Engineer: What is the target, and where does the binder sit?

Analyst: It is a macro domain-containing protein, possibly just one domain of it. The site spans helical surface and an adjoining loop. Structures and outcomes here are all computed, so every statement about binding is a prediction from a modeled interface, not a measurement.

Engineer: The target sequence is: MIHIVQGDLLKSDCTVIAHQCNCFSTMGAGIAKQIKNMYPQAYEADKSFPYSPEVRLGKLSYAYIPEKPIIIFNLYGQYDYGRSGVKTNYRALYSAMDSMFCILDEYPVPFPIKIGMPYGIGCGLAGGDWNIVYKMIEKLSVKYNRDVYLYKLK

The starting design, an 87-residue minibinder, is: MKSENEVFAELFNFAEKAVEKAKSLKEVKKALEEKVEKEGLSGEDLKNLIVVVKSFLAVLKEKFSKEEVEKFEKKVLKKFRKELKKR

In silico complex, binder last:
Amino acid sequence: MIHIVQGDLLKSDCTVIAHQCNCFSTMGAGIAKQIKNMYPQAYEADKSFPYSPEVRLGKLSYAYIPEKPIIIFNLYGQYDYGRSGVKTNYRALYSAMDSMFCILDEYPVPFPIKIGMPYGIGCGLAGGDWNIVYKMIEKLSVKYNRDVYLYKLK
Amino acid sequence: MKSENEVFAELFNFAEKAVEKAKSLKEVKKALEEKVEKEGLSGEDLKNLIVVVKSFLAVLKEKFSKEEVEKFEKKVLKKFRKELKKR
């Protein structure tokens, strides 16, 4: 089930945070830049992910930080970076999110799972249509029977 | 010419409407097969339709029986994968 929450995702009690990344390890804008600053392990996972940019599209990398606890998922839902045109690839974003849910089901962790994403993931700077992305998240929430918390600032 | 991304969004919206309207899995299957035939979907567009169909299976299992949906999935995906191998 999807829950829309007013608040800052990065100050939340979520134990799983996912955000959309480009395939060139920049994490230079939007929430990705904030995640890079707050969770440098997520940036290191992104930089060290051993695939070319073309192969990354549709995959994910992640940082497992059990002491907090938190898992940060870098979802490769866009190939390139920038502010013009639609950069979000819907098939790639869907596939990356699907893989995240698969990982969470396949590899149990010793802490409660609370999945948070930014409201409008893939739709701000990357230019995706929120109606499509929201529906994809909804279908995945049903598919894996997991609650997803979408954090909206203001 | 439509981008692959635009086609994906259109297929997603099409499938959602077909699933919402359908009173049976036969109706869903017929709608999907007619979409493939009328538009000549092949290559990446047909691969994208397969991804879209998979995304709706859980919703279908809530609306219809799990066993029927599993049979539906096998039949539809077998047919579409066969279509992908055609030239």
């Amino acid at each position: 089930m999807i829950h829309i929450v007013q608040g800052d995702l990065l100050k939340s009690d979520c134990t799983v945070i996912a955000h959309q990344c480009n395939c060139f390890s920049t994490m230079g804008a939007g929430i990705a830049k904030q995640i890079k600053n707050m969770y440098p392990q997520a940036y290191e996972a992104d930089k060290s992910f051993p695939y070319s940019p073309e192969v990354r599209l549709g995959k994910l990398s992640y940082a497992y930080i059990p002491e907090k606890p938190i898992i940060i998922f870098n979802l490769y839902g866009q190939y390139d970076y920038g502010r013009s045109g639609v950069k979000t690839n819907y098939r790639a974003l869907y596939s990356a999110m699907d893989s995240m849910f698969c990982i969470l089901d396949e590899y149990p962790v010793p802490f409660p799972i609370k999945i948070g994403m930014p409201y409008g993931i893939g739709c701000g700077l990357a230019g995706g249509d929120w109606n499509i992305v929201y529906k994809m998240i909804e279908k995945l929430s049903v598919k894996y029977n997991r609650d997803v918390y979408l954090y909206k600032l203001k | 010419m439509k981008s692959e991304n635009e086609v994906f969004a259109e297929l997603f919206n099409f499938a959602e409407k077909a699933v919402e309207k359908a009173k049976s899995l036969k109706e869903v299957k017929k709608a999907l097969e007619e979409k493939v035939e009328k538009e000549g979907l092949s290559g990446e567009d047909l691969k994208n339709l397969i991804v879209v169909v998979k995304s709706f299976l859980a919703v279908l299992k809530e609306k219809f029986s799990k066993e029927e949906v599993e049979k539906f999935e096998k039949k539809v995906l077998k047919k579409f994968r066969k279509e992908l191998k055609k030239r």

It faces the target with helices 1 and 3 and is our first incumbent, the design to beat. Suppose someone swaps in A58G. Is that a predicted upgrade for binding?

Analyst: No, more of a wash. Ala58, in helix 3, rests against the target's Val142 and Lys143. Glycine removes its methyl group, but this variant has no reliable pose to interpret. The start remains the incumbent.

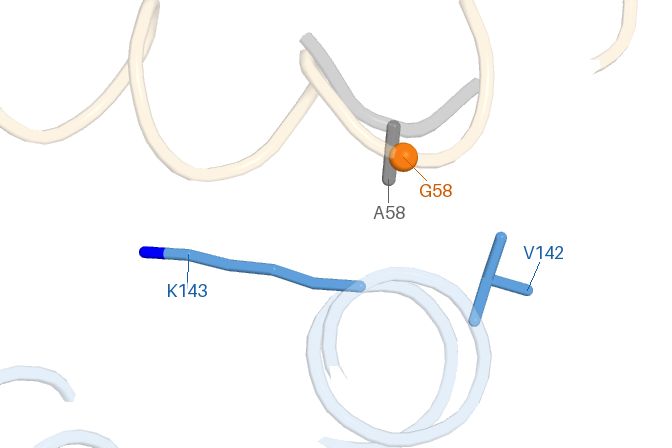
A58G beside the target's Val142 and Lys143, with old side chains gray, new ones orange and target residues blue. Throughout, dashed lines are the polar contacts of just the one model drawn; the text follows the consensus of the predictions, so the two can differ.

Engineer: Classify K47V+A58G+E62K, all in helix 3, as affinity-enhancing, affinity-reducing or neutral.

Analyst: Predicted neutral, so none is kept. Val47, like the lysine before it, only grazes the target's Arg91. Lys62 leans on the target's Val142, which glutamate hardly reached, while Gly58 draws away from Val142 and Lys143. The binder's Ala9 also loses the target's Tyr90. Gains and losses may cancel.

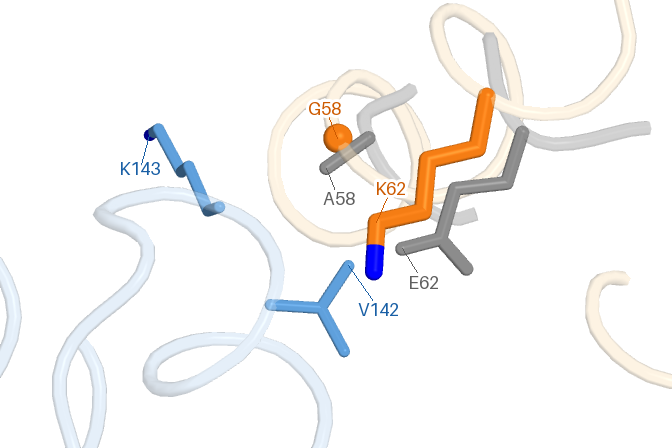
A58G and E62K near the target's Val142 and Lys143.

Engineer: Suppose K47V is present alone. Does this become a poorer binder?

Analyst: Yes, a poorer one in the prediction, and it is dropped. Lys47 only brushes the target's Arg91 and the variant's pose is uncertain, so the contacts don't explain the decline.

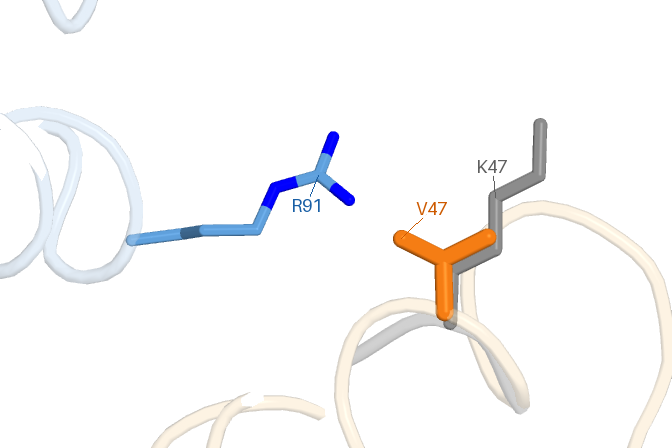
K47V near the target's Arg91.

Engineer: Which direction does affinity move with K47V+S55A+A58G?

Analyst: Upward, as modeled, making this the incumbent. Ala55, in helix 3, lies against the target's Tyr94 as serine did, while Val47 and Gly58 make only glancing contact. Elsewhere, the binder's Glu4 gains a salt bridge to the target's Arg91, Phe8 reaches the target's Met136, and Glu62 meets its Val142. Alanine favors helices and may suit an aromatic neighbor better than a hydroxyl does, but no variant isolates it.

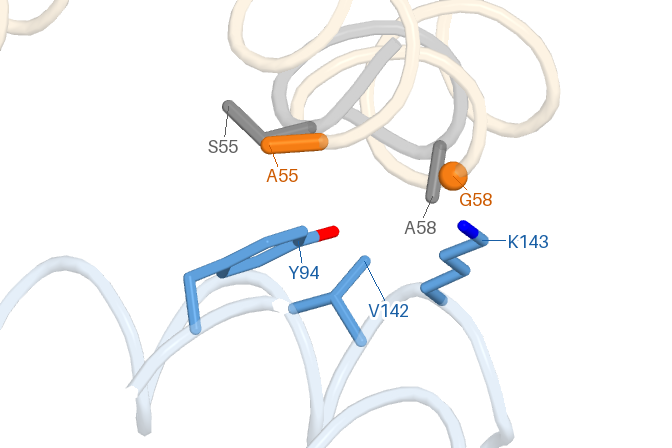
S55A and A58G with the target's Tyr94, Val142 and Lys143.

Engineer: Would adding F12V to that be an upgrade?

Analyst: No, a predicted downgrade, so Phe12 stays. From helix 1, its ring spreads across the target's Lys135, Met136 and Lys139, whose side chains all offer nonpolar surface. Valine reaches only Lys135 and is probably too small.

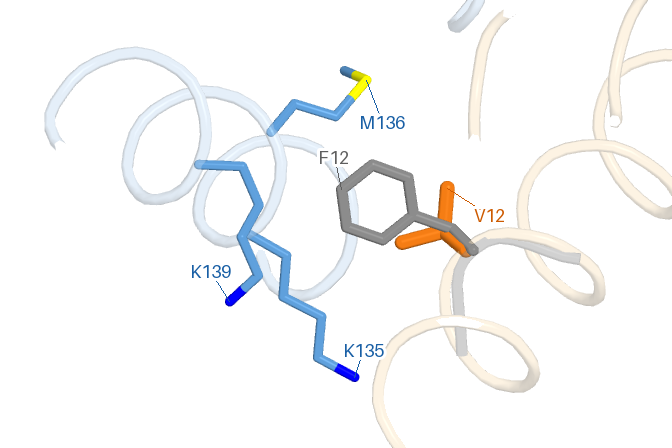
F12V facing the target's Lys135, Met136 and Lys139.

Engineer: How would you classify F12L?

Analyst: Neutral for predicted affinity, and it isn't adopted. Leucine also keeps only the target's Lys135, and the binder's Glu62 slips off the target's Val142. Contacts therefore don't explain why it fares better than valine; its extra bulk or greater helix preference might.

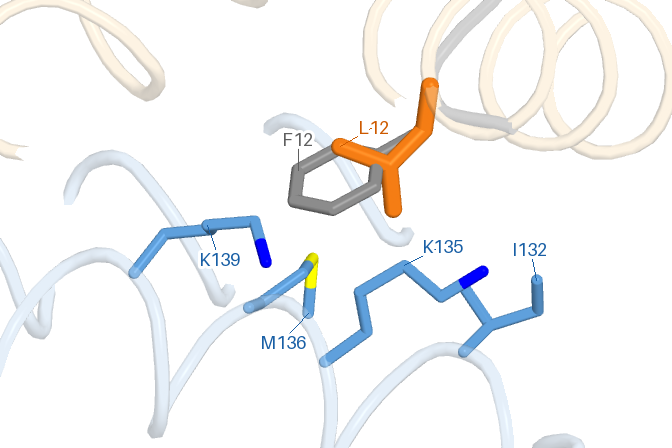
F12L among the target's Ile132, Lys135, Met136 and Lys139.

Engineer: With N5A, does the design become a poorer binder?

Analyst: Yes, a far poorer one by prediction, so Asn5 stays. This helix 1 residue hydrogen-bonds to the backbone of the target's Thr88 and Tyr90 and nestles against Tyr90. Alanine has no amide to make those bonds, which likely matters, though the variant gives no trustworthy pose.

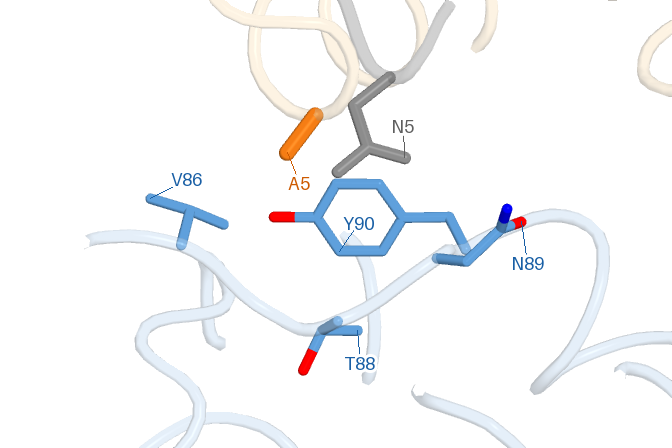
N5A beside the target's Val86, Thr88, Asn89 and Tyr90.

Engineer: Which way does affinity go with E62L?

Analyst: Upward in the model, and Leu62 joins the incumbent. Both side chains touch the target's Val142 from helix 3. The partner is unchanged, so the gain plausibly comes from meeting a nonpolar valine with hydrocarbon instead of a charged group.

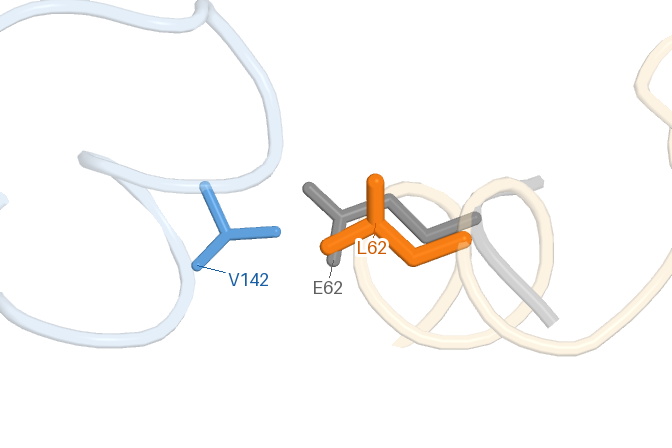
E62L next to the target's Val142.

Engineer: Suppose someone swaps in N13G+A55L+F56I. Is that an upgrade?

Analyst: No, a large predicted downgrade, and the set is discarded. In the incumbent, Asn13 of helix 1 hydrogen-bonds to the target's Lys135, while Ala55 and Phe56 of helix 3 rest on the target's Tyr94 and Lys139. Glycine may loosen the helix, leucine may crowd Tyr94, and isoleucine lacks the broad ring. No dependable pose emerges, and no single mutation can be blamed.

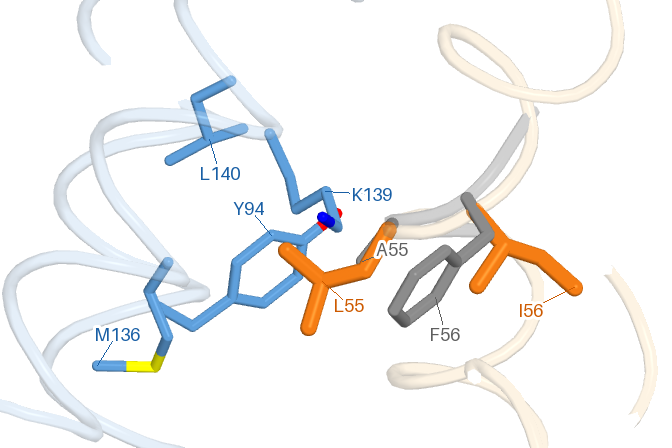
A55L and F56I with the target's Tyr94, Met136, Lys139 and Leu140.

Engineer: Classify N13L+E16L+N48L.

Analyst: Strongly affinity-reducing, as computed, so the incumbent stands. Besides Asn13's bond to the target's Lys135, Glu16 in helix 1 forms salt bridges with the target's Lys135 and Lys139, and Asn48 in helix 3 hydrogen-bonds to its Arg91. The new pose is unresolved, but leucine side chains can do none of this. These charged residues probably want polar partners, though the individual costs are unknown.

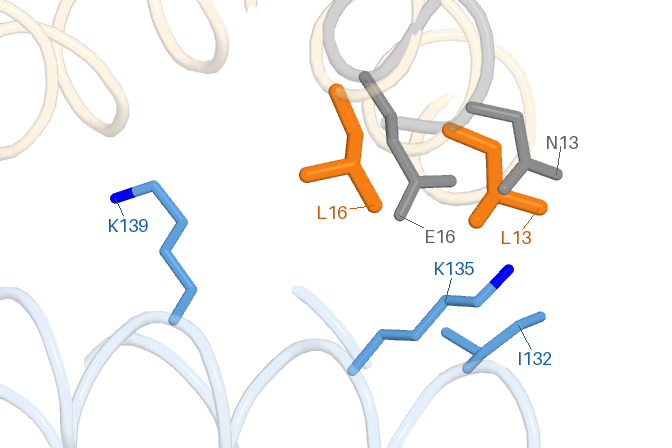
E16L and N13L near the target's Ile132, Lys135 and Lys139.

Engineer: Suppose A9S is present. Is the binder poorer?

Analyst: No, it is predicted to be about as good as before, and Ala9 is retained. The alanine, in helix 1, sits against the target's Ile132, whereas serine only skims Ile132 and Tyr90. That contact seems to contribute little.

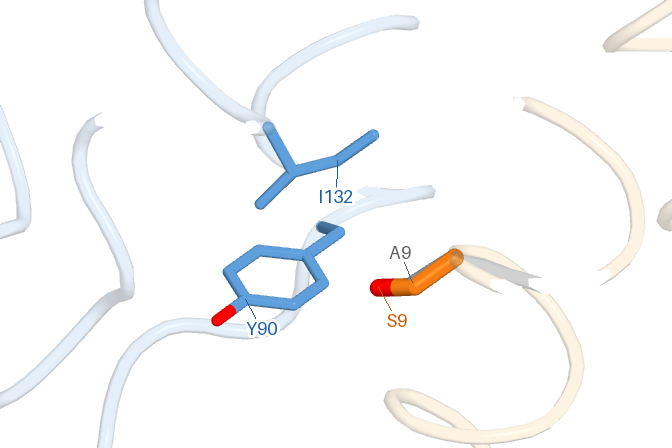
A9S near the target's Tyr90 and Ile132.

Engineer: Where does affinity move with E16K?

Analyst: Sharply downward in the prediction, so Glu16 stays. The mutation puts a positive charge where glutamate paired with the target's Lys135 and Lys139. Attraction presumably turns to repulsion, although the variant cannot be placed with confidence.

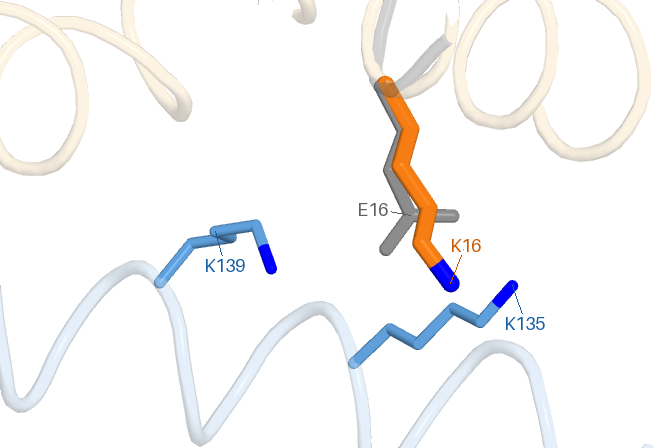
E16K laid onto the incumbent's pose, with the target's Lys135 and Lys139.

Engineer: Would N5L be an upgrade?

Analyst: No, a large predicted downgrade, with no reliable pose, and it isn't kept. Leucine is close to asparagine in size but cannot hydrogen-bond to the backbone of the target's Thr88 and Tyr90. Together with the alanine trial, this suggests that the amide matters more than filling the space.

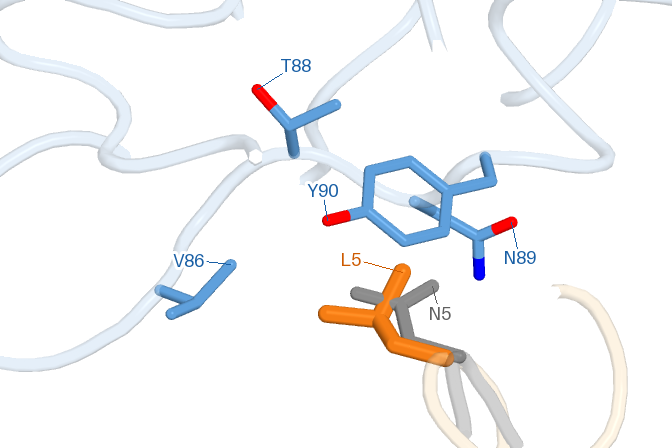
N5L laid onto the incumbent's pose, with the target's Val86, Thr88, Asn89 and Tyr90.

Engineer: How do you classify F8M+F12M+K54Y?

Analyst: Strongly affinity-reducing in the model, so nothing carries forward. In helix 1, Phe8 lies against the target's Tyr90, Arg91 and Met136, and Phe12 covers its Ile132, Lys135, Met136 and Lys139. Lys54, in helix 3, scarcely reaches the target's Tyr94 and Lys143. Flexible methionines may fill this surface less well than flat rings, but the pose is uncertain and the tyrosine could also be responsible.

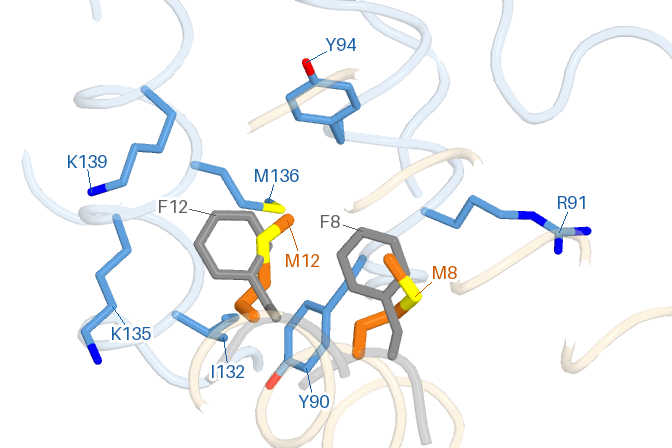
F8M and F12M laid onto the incumbent's pose, with target residues including Tyr90, Arg91, Lys135 and Met136.

Engineer: Does F8D make it a poorer binder?

Analyst: Yes, it is expected to be far poorer, and Phe8 stays. Aspartate replaces the ring lying on the target's Tyr90, Arg91 and Met136 with a small charged group, and no convincing pose results. Even with arginine nearby, this spot appears to want nonpolar bulk.

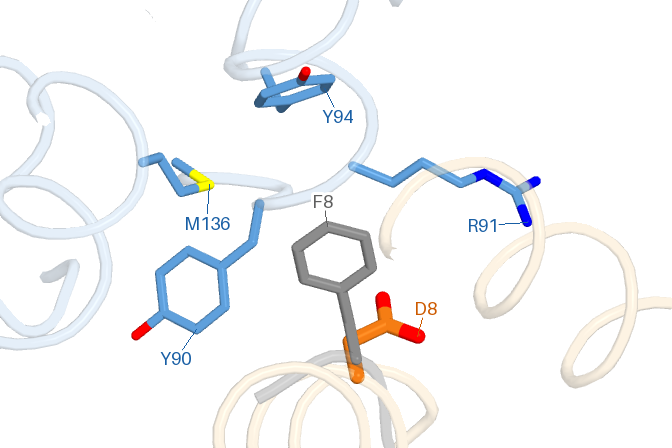
F8D laid onto the incumbent's pose, with the target's Tyr90, Arg91, Tyr94 and Met136.

Engineer: Which direction does affinity move with N48S?

Analyst: Sharply upward, by prediction, making this the incumbent. Serine hydrogen-bonds to the target's Arg91, just as asparagine did, so that contact alone doesn't explain the gain. The shorter side chain may let helix 3 settle more comfortably around the arginine.

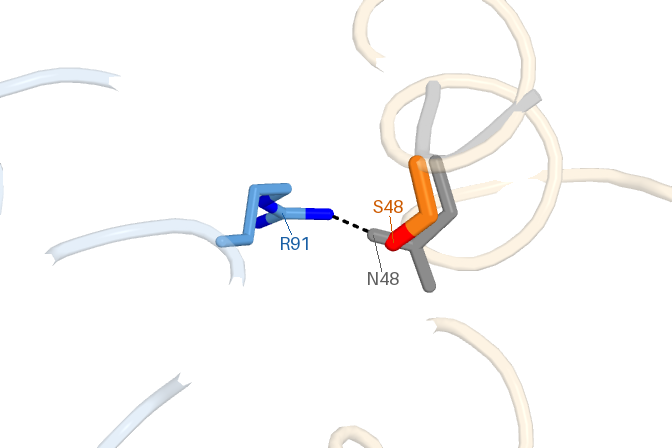
N48S beside the target's Arg91.

Engineer: Which design is best overall?

Analyst: The one carrying K47V+N48S+S55A+A58G+E62L. It is predicted to bind far better than the start, and its modeled interface is confident.

Its sequence is: MKSENEVFAELFNFAEKAVEKAKSLKEVKKALEEKVEKEGLSGEDLVSLIVVVKAFLGVLKLKFSKEEVEKFEKKVLKKFRKELKKR

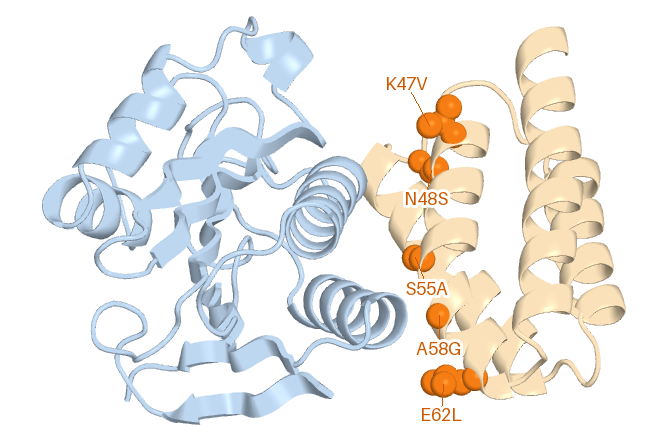
The final complex, with the target pale blue, the binder pale orange and side chains that differ from the start as orange spheres.

Engineer: What does this target want from a binder?

Analyst: On binder helix 1, the predictions favor Asn5 for bonding to the target's backbone at Thr88 and Tyr90, aromatic Phe8 against Tyr90 and Met136, and a large hydrophobic residue at 12, either phenylalanine or leucine. They also favor acidic Glu16 opposite the target's Lys135 and Lys139.

On helix 3, they favor a small hydrogen-bonding serine at 48 for the target's Arg91, which the binder's Glu4 and Glu44 also hold through salt bridges. Nonpolar Leu62 suits the target's Val142. Ala55 against the target's Tyr94 is supported only together with Val47 and Gly58.

The predictions argue against nonpolar replacements for Asn5, aspartate at 8, shrinking 12 to valine, a positive charge at 16, and turning the polar partners at 13, 16 and 48 into leucines all at once.